Shaping a nanobody against PRTRC system protein C

The starting design is a nanobody of 123 residues, and the model gives it no reliable position on its target, the bacterial PRTRC system protein C. All structures and binding effects described here are inferred by computation, not observed.

Target sequence: MSEVVVQVMKREFRFGGKRLPDPNPKLGPEGVRGFYGTQYPELVNAVLEGPVIEGGVQVYRFATRVGKNG

Starting nanobody: QVQLQESGGGLVQAGGSLRLSCAASGQISSIDSMGWFRQAPGKEREFVALIDSDDGGTYYADSVQGRFTISRDNAETTVYLQMNSLKPEDTAVYYCAALEILDYESGKFILYWGQGTQVTVSS

Residues are numbered sequentially along each chain, not by an antibody scheme. Every mutation is in the nanobody, whose binding loops are CDR1, CDR2 and CDR3. Each step is made on the running best, which begins as the starting design.

Q: I need a binder at least as good as the running best. Does Leu99His, in CDR3, clear that bar?

A: No, it is predicted to fall short. A hydrophobic side chain gives way to a polar ring, but neither version has a dependable pose, so contacts cannot explain the loss.

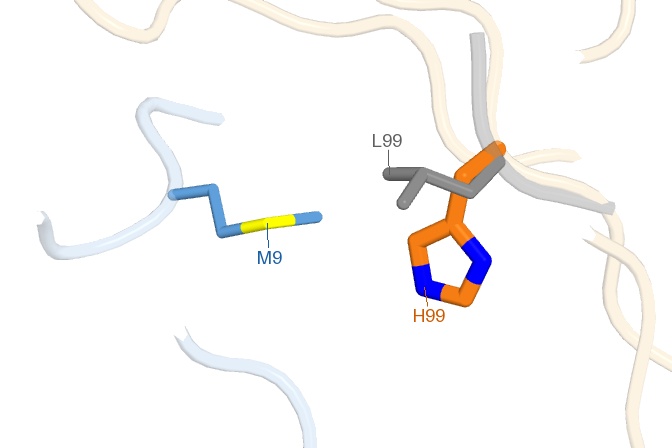
Leu99His near the target's Met9, with the old binder laid onto the new pose, the old side chain gray, the new one orange and target residues blue. The close-ups each come from a single predicted structure, whose polar contacts are dashed; the text follows the consensus of the predictions, so the two can differ.

Q: Do Ile101Asn and Gly107Ser, both in CDR3, weaken or strengthen binding?

A: They weaken predicted binding. The pair makes the loop more polar and removes a flexible glycine. The placement stays uncertain, and neither mutation can be singled out.

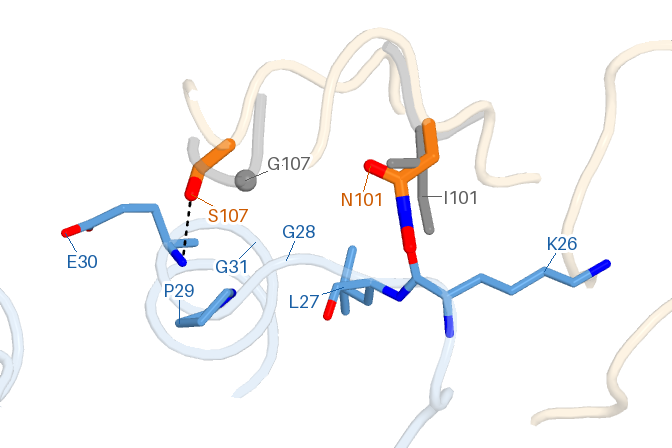
Ile101Asn and Gly107Ser beside target residues Lys26 to Gly31, with the old binder laid onto the new pose.

Q: Is Gly107Ser alone affinity-enhancing, affinity-reducing or neutral?

A: Neutral, as modelled, and it is not kept. There is still no settled pose. The serine's harmlessness here suggests that Ile101Asn drives the previous loss.

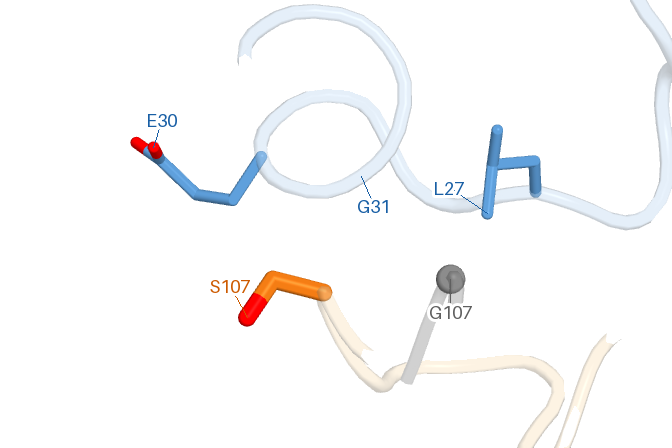
Gly107Ser with the target's Leu27, Glu30 and Gly31.

Q: Imagine a version that differs from the running best only by Asp52Ser in CDR2 and Leu99Val in CDR3. How would its affinity compare?

A: Its expected affinity is lower. Both side chains shrink and a negative charge goes, but with no trustworthy pose the cause remains open.

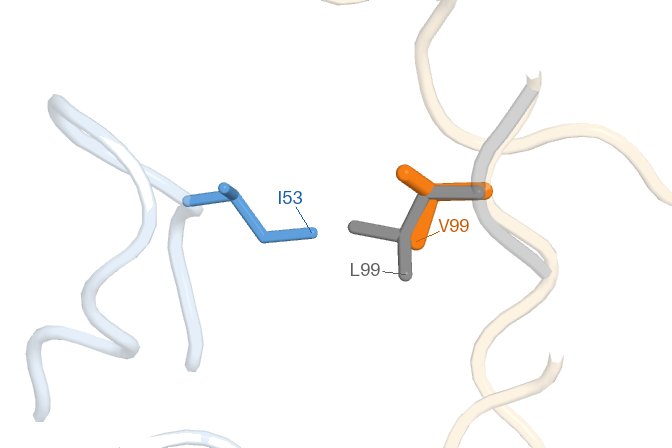
Leu99Val near the target's Ile53, with the old binder laid onto the new pose.

Q: Does a variant with Ser33His in CDR1 and Ile101Leu in CDR3 at least match the running best?

A: No, it is computed to bind less well. One mutation adds a ring and the other moves a hydrophobic branch. The nanobody remains unplaced, leaving no contacts to interpret.

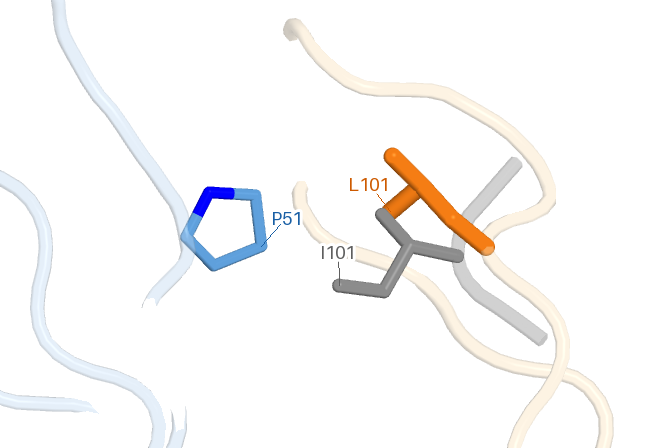
Ile101Leu near the target's Pro51, with the old binder laid onto the new pose.

Q: Does Tyr59Ser, in CDR2, weaken or strengthen binding?

A: It strengthens predicted binding and is carried forward. The nanobody now takes a defined position, with Ser59 hydrogen-bonded to the backbone of the target's Asp22, in a loop running from Pro21 to Gly28. A short side chain probably lets CDR2 approach this loop closely, where a tyrosine ring would hold it off.

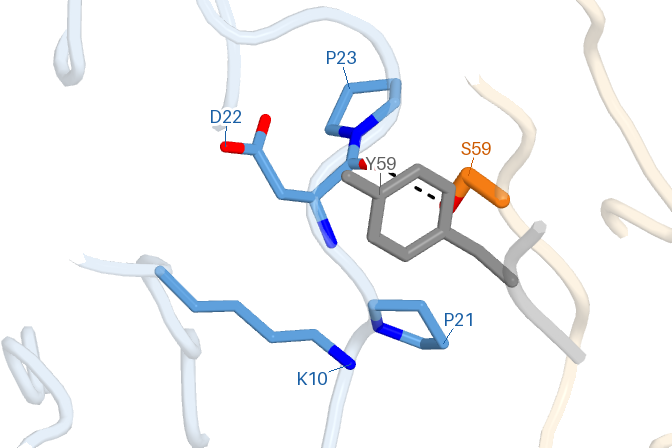
Tyr59Ser with the target's Lys10, Pro21, Asp22 and Pro23.

Q: How would you classify Ser33Asn in CDR1 combined with Asp54Glu in CDR2?

A: As strongly affinity-reducing in the prediction. In the running best, Ser33 hydrogen-bonds to the target's Asn24 and Asp54 forms a salt bridge with the target's Lys26. The variant has no reliable pose. Both replacements keep similar chemistry but reach further, so either may overshoot its partner.

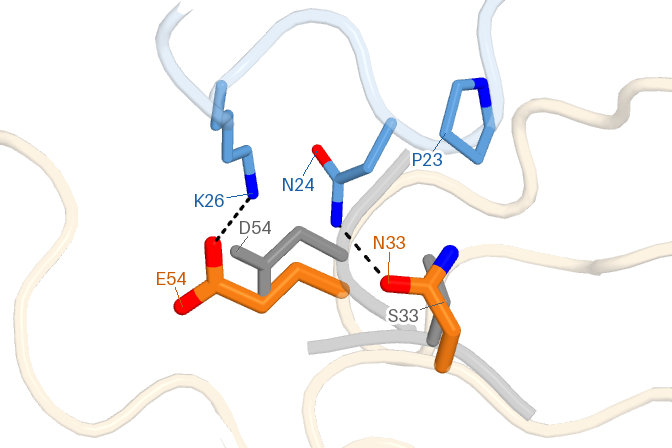
Ser33Asn and Asp54Glu with the target's Pro23, Asn24 and Lys26.

Q: Suppose the only differences are Leu99Ile and Gly107Gln, both in CDR3. How would affinity compare?

A: Modelled affinity is much lower. Leu99 only grazes the target's Asn24, and Gly107 lies lightly against the target's Leu27 and Gly31, yet the variant loses its defined placement. Glutamine may crowd the target, or isoleucine may reshape the loop; such faint contacts do not decide it.

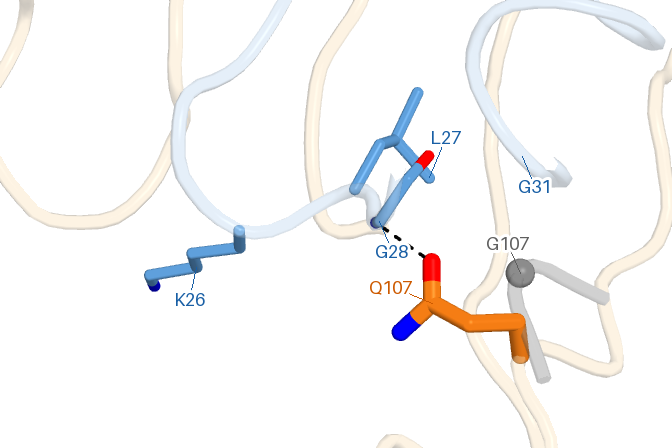
Gly107Gln with the target's Lys26, Leu27, Gly28 and Gly31.

Q: Does Ser59Tyr in CDR2, together with Ser106Asp in CDR3, meet the standard of the running best?

A: No, it is predicted to fall far short. Ser59's hydrogen bond to the target's Asp22 backbone goes along with the settled pose, consistent with the earlier tyrosine designs. Ser106 brushes the target's Glu30 and Gly31, so an aspartate there could add charge repulsion, though its share is unknown.

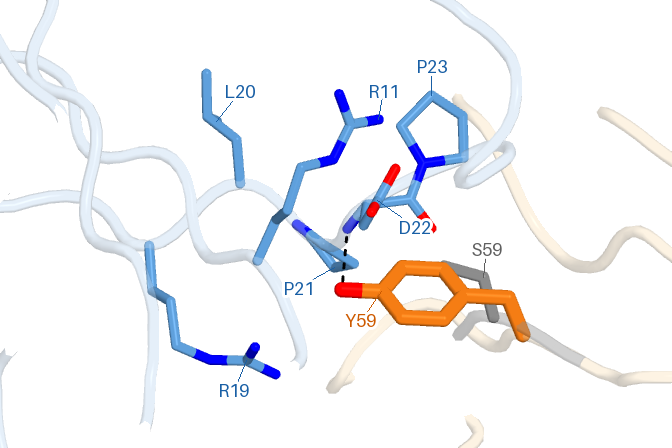
Ser59Tyr with the target's Arg11 and Arg19 to Pro23.

Q: Does Leu111Asp, in CDR3, loosen or tighten binding?

A: It is expected to loosen it. Leu111 rests against Phe35 on the target's helix, whereas the aspartate variant cannot be placed with confidence. A carboxylate is costly to strip of water and is probably a poor cover for that aromatic ring.

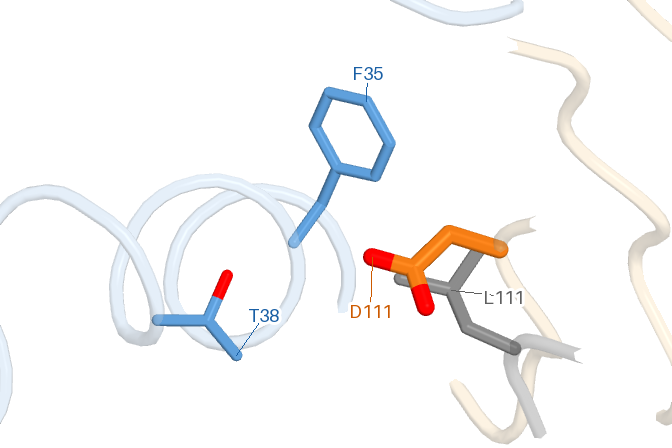
Leu111Asp with the target's Phe35 and Thr38.

Q: Does Ser33Thr, in CDR1, count as affinity-enhancing, affinity-reducing or neutral?

A: Affinity-reducing, by computation. Ser33 hydrogen-bonds to the target's Asn24, and although threonine retains a hydroxyl, the pose becomes uncertain. The spot may be too tight for an extra methyl group, which would fit the losses in the paired histidine and asparagine variants too.

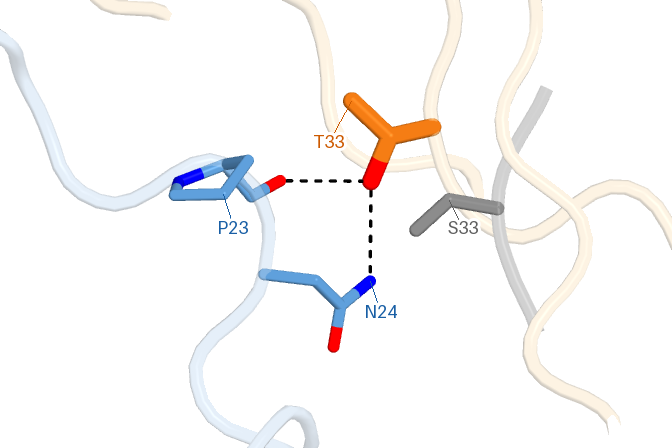
Ser33Thr with the target's Pro23 and Asn24.

Q: Picture the running best with Glu105Gly and Ser106Gly in CDR3. How would its affinity compare?

A: Predicted affinity is higher, and both mutations are kept. Previously Glu105 just reaches the target's Gly28, and Ser106 the target's Glu30 and Gly31. Now Gly105 makes a backbone-to-backbone hydrogen bond with the target's Lys26, and Gly106 makes one with the target's Gly28, replacing the bond from the nanobody's Tyr104. Glycine's freedom plausibly lets the main chains line up, but the gain belongs to the pair.

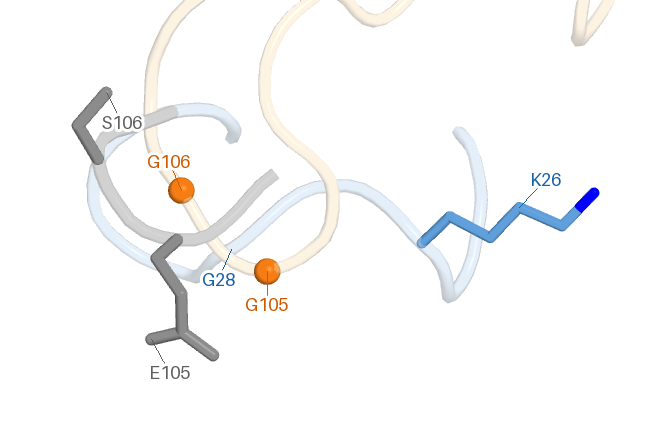
Glu105Gly and Ser106Gly with the target's Lys26 and Gly28.

Q: Is a variant with Asp32Ser in CDR1 and Gly107Leu in CDR3 at least as good as the running best?

A: No, its modelled binding is weaker. Asp32 hydrogen-bonds through its backbone to the target's Asn24, while Ser32 merely skims the target's Asn24 and Lys26. Leu107 presses on the target's Glu30, which glycine hardly reaches. However, the nanobody's Tyr104 leaves the target's Lys26, and Gly105 shifts its backbone bond from that lysine to the target's Gly28. The looser hold around the lysine may outweigh the new packing, and either mutation could be responsible.

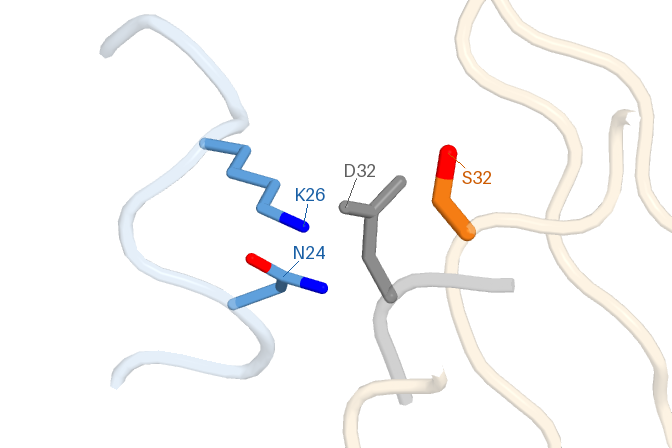
Asp32Ser with the target's Asn24 and Lys26.

Q: Does Gly105Ala, in CDR3, weaken or strengthen binding?

A: It weakens it in the model. Gly105's backbone bond to the target's Lys26 disappears, and alanine makes no lasting contact. Neighbouring Gly106 also loses its bond to the target's Gly28. This turn seems to need a shape, or a closeness, that only glycine readily allows.

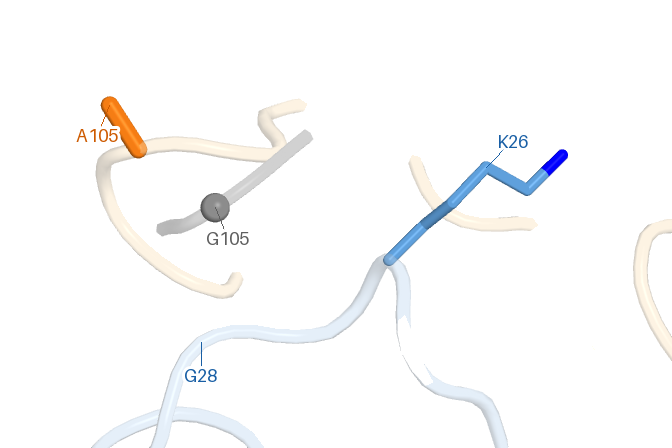
Gly105Ala with the target's Lys26 and Gly28.

Q: How would you classify Gly107Ser combined with Ile110Thr, both in CDR3?

A: As affinity-enhancing in the prediction, and the pair joins the running best. Gly107 is only lightly in touch with the target's Glu30 and Gly31, whereas Ser107 sits against that glutamate. Position 110 has no steady target contact with either side chain, so any effect of threonine is probably indirect. Neither earns the credit alone, especially as the serine by itself is neutral in the starting design.

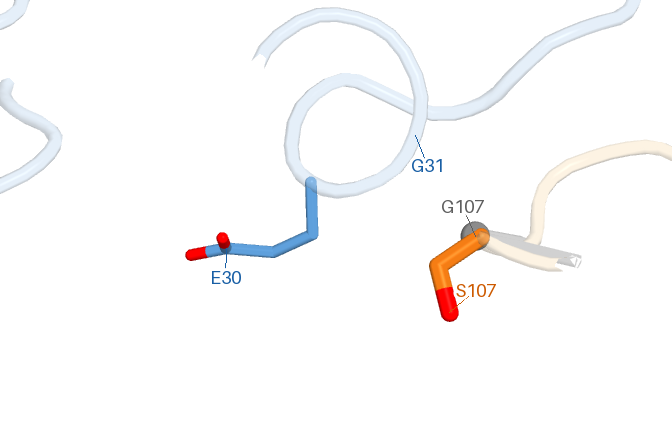
Gly107Ser with the target's Glu30 and Gly31.

Q: Imagine changing only Asp54Ser in CDR2 and Ser107Gly in CDR3. How would affinity compare?

A: Computed affinity is roughly unchanged, and the running best stays. Asp54's salt bridge with the target's Lys26 dwindles to a slight touch from serine, and position 107 goes from packing against the target's Glu30 to skirting it and Gly31. The contacts do not explain why this costs so little, but neither interaction appears essential.

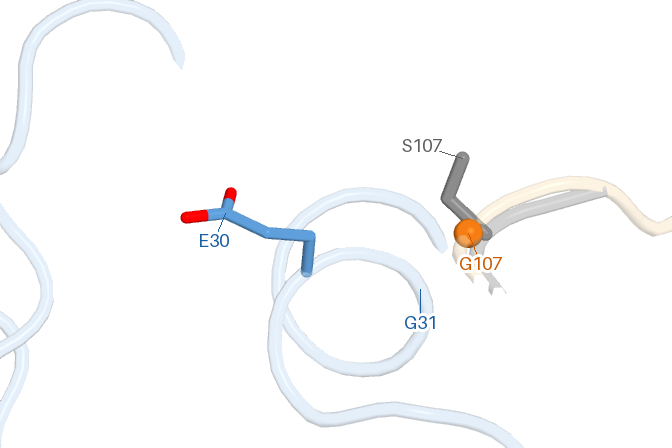
Ser107Gly with the target's Glu30 and Gly31.

Q: I need to match the running best or beat it. Does Ile101Glu, in CDR3, manage that?

A: No, it is predicted to miss by a wide margin. Ile101 nestles against the target's Asn24, Lys26 and Leu27, and with glutamate no dependable pose remains. Despite the nearby lysine, this spot appears to want a fitted hydrophobic group. The earlier losses with asparagine and leucine agree, though both come from paired mutations in unplaced designs.

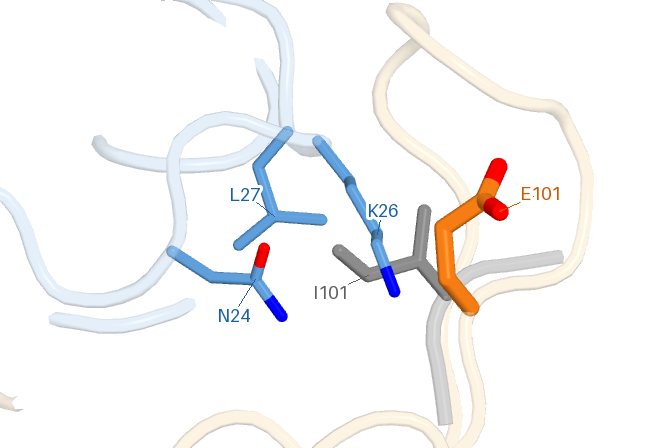
Ile101Glu with the target's Asn24, Lys26 and Leu27.

Q: Do Asp32Tyr in CDR1 and Phe109Pro in CDR3 weaken or strengthen binding?

A: They greatly weaken expected binding. Asp32 has its backbone bond to the target's Asn24, and Phe109 covers the target's Leu27, Gly34 and Phe35. The variant has no clear placement. Proline removes a broad hydrophobic face and constrains the backbone, while tyrosine adds bulk to CDR1, and either could do the damage.

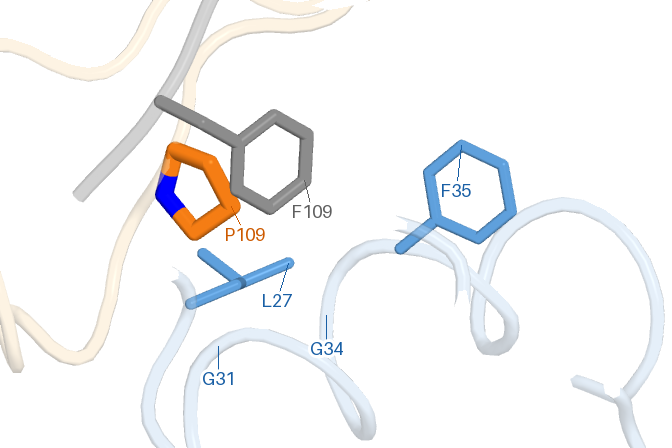
Phe109Pro with the target's Leu27, Gly31, Gly34 and Phe35.

Q: Is Asp52Val, in CDR2, affinity-enhancing, affinity-reducing or neutral?

A: Affinity-enhancing, as modelled, and it is kept. Asp52 hydrogen-bonds to the target's Asn24, while Val52 lies against both that residue and the target's Pro25. Covering a proline ring with a nonpolar group is plausibly worth more than a hydrogen bond that takes a charge out of water. The earlier serine here, tried with another mutation, would offer little such cover.

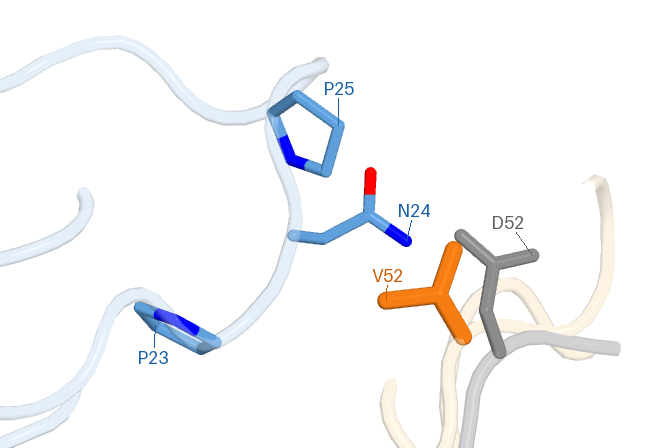
Asp52Val with the target's Pro23, Asn24 and Pro25.

That variant is the best overall, carrying Asp52Val, Tyr59Ser, Glu105Gly, Ser106Gly, Gly107Ser and Ile110Thr. It is predicted to bind far better than the starting design, through a confidently modelled interface.

Final nanobody: QVQLQESGGGLVQAGGSLRLSCAASGQISSIDSMGWFRQAPGKEREFVALIVSDDGGTSYADSVQGRFTISRDNAETTVYLQMNSLKPEDTAVYYCAALEILDYGGSKFTLYWGQGTQVTVSS

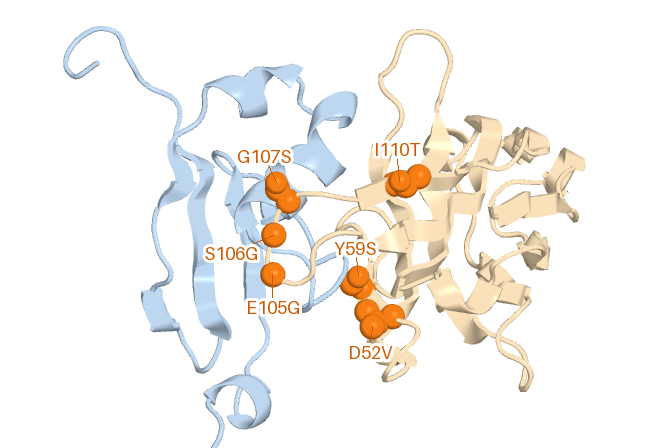
The whole final complex, with the target pale blue, the binder pale orange and side chains that differ from the start as orange spheres.

Q: What does this target want from a binder?

A: The predictions favor a close fit to the target's Pro21 to Gly28 loop. On the nanobody, that means small serines at 59 and 33 for hydrogen bonds, valine at 52 against the target's Pro25, isoleucine at 101 against the target's Asn24, Lys26 and Leu27, and glycines at 105 and 106 for backbone pairing. The nanobody's Asp32 and Tyr104 also hold this loop, while Asp54's salt bridge seems dispensable.

They also favor hydrophobic cover for the target's Phe35, supplied by the nanobody's Phe37, Phe47, Leu50, Phe109 and Leu111, although only the last is tested on its own. Untested framework contacts complete the site: the nanobody's Tyr60 and Asp62 meet the target's Arg19, and its Glu44 and Glu46 meet the target's Gln39.

The modelled results argue against tyrosine at nanobody position 59, anything larger than serine at 33, even a methyl group at 105, and negative charge at 101 or 111. Long side chains at 107 and proline at 109 also look unfavorable, though they appear only in paired mutations.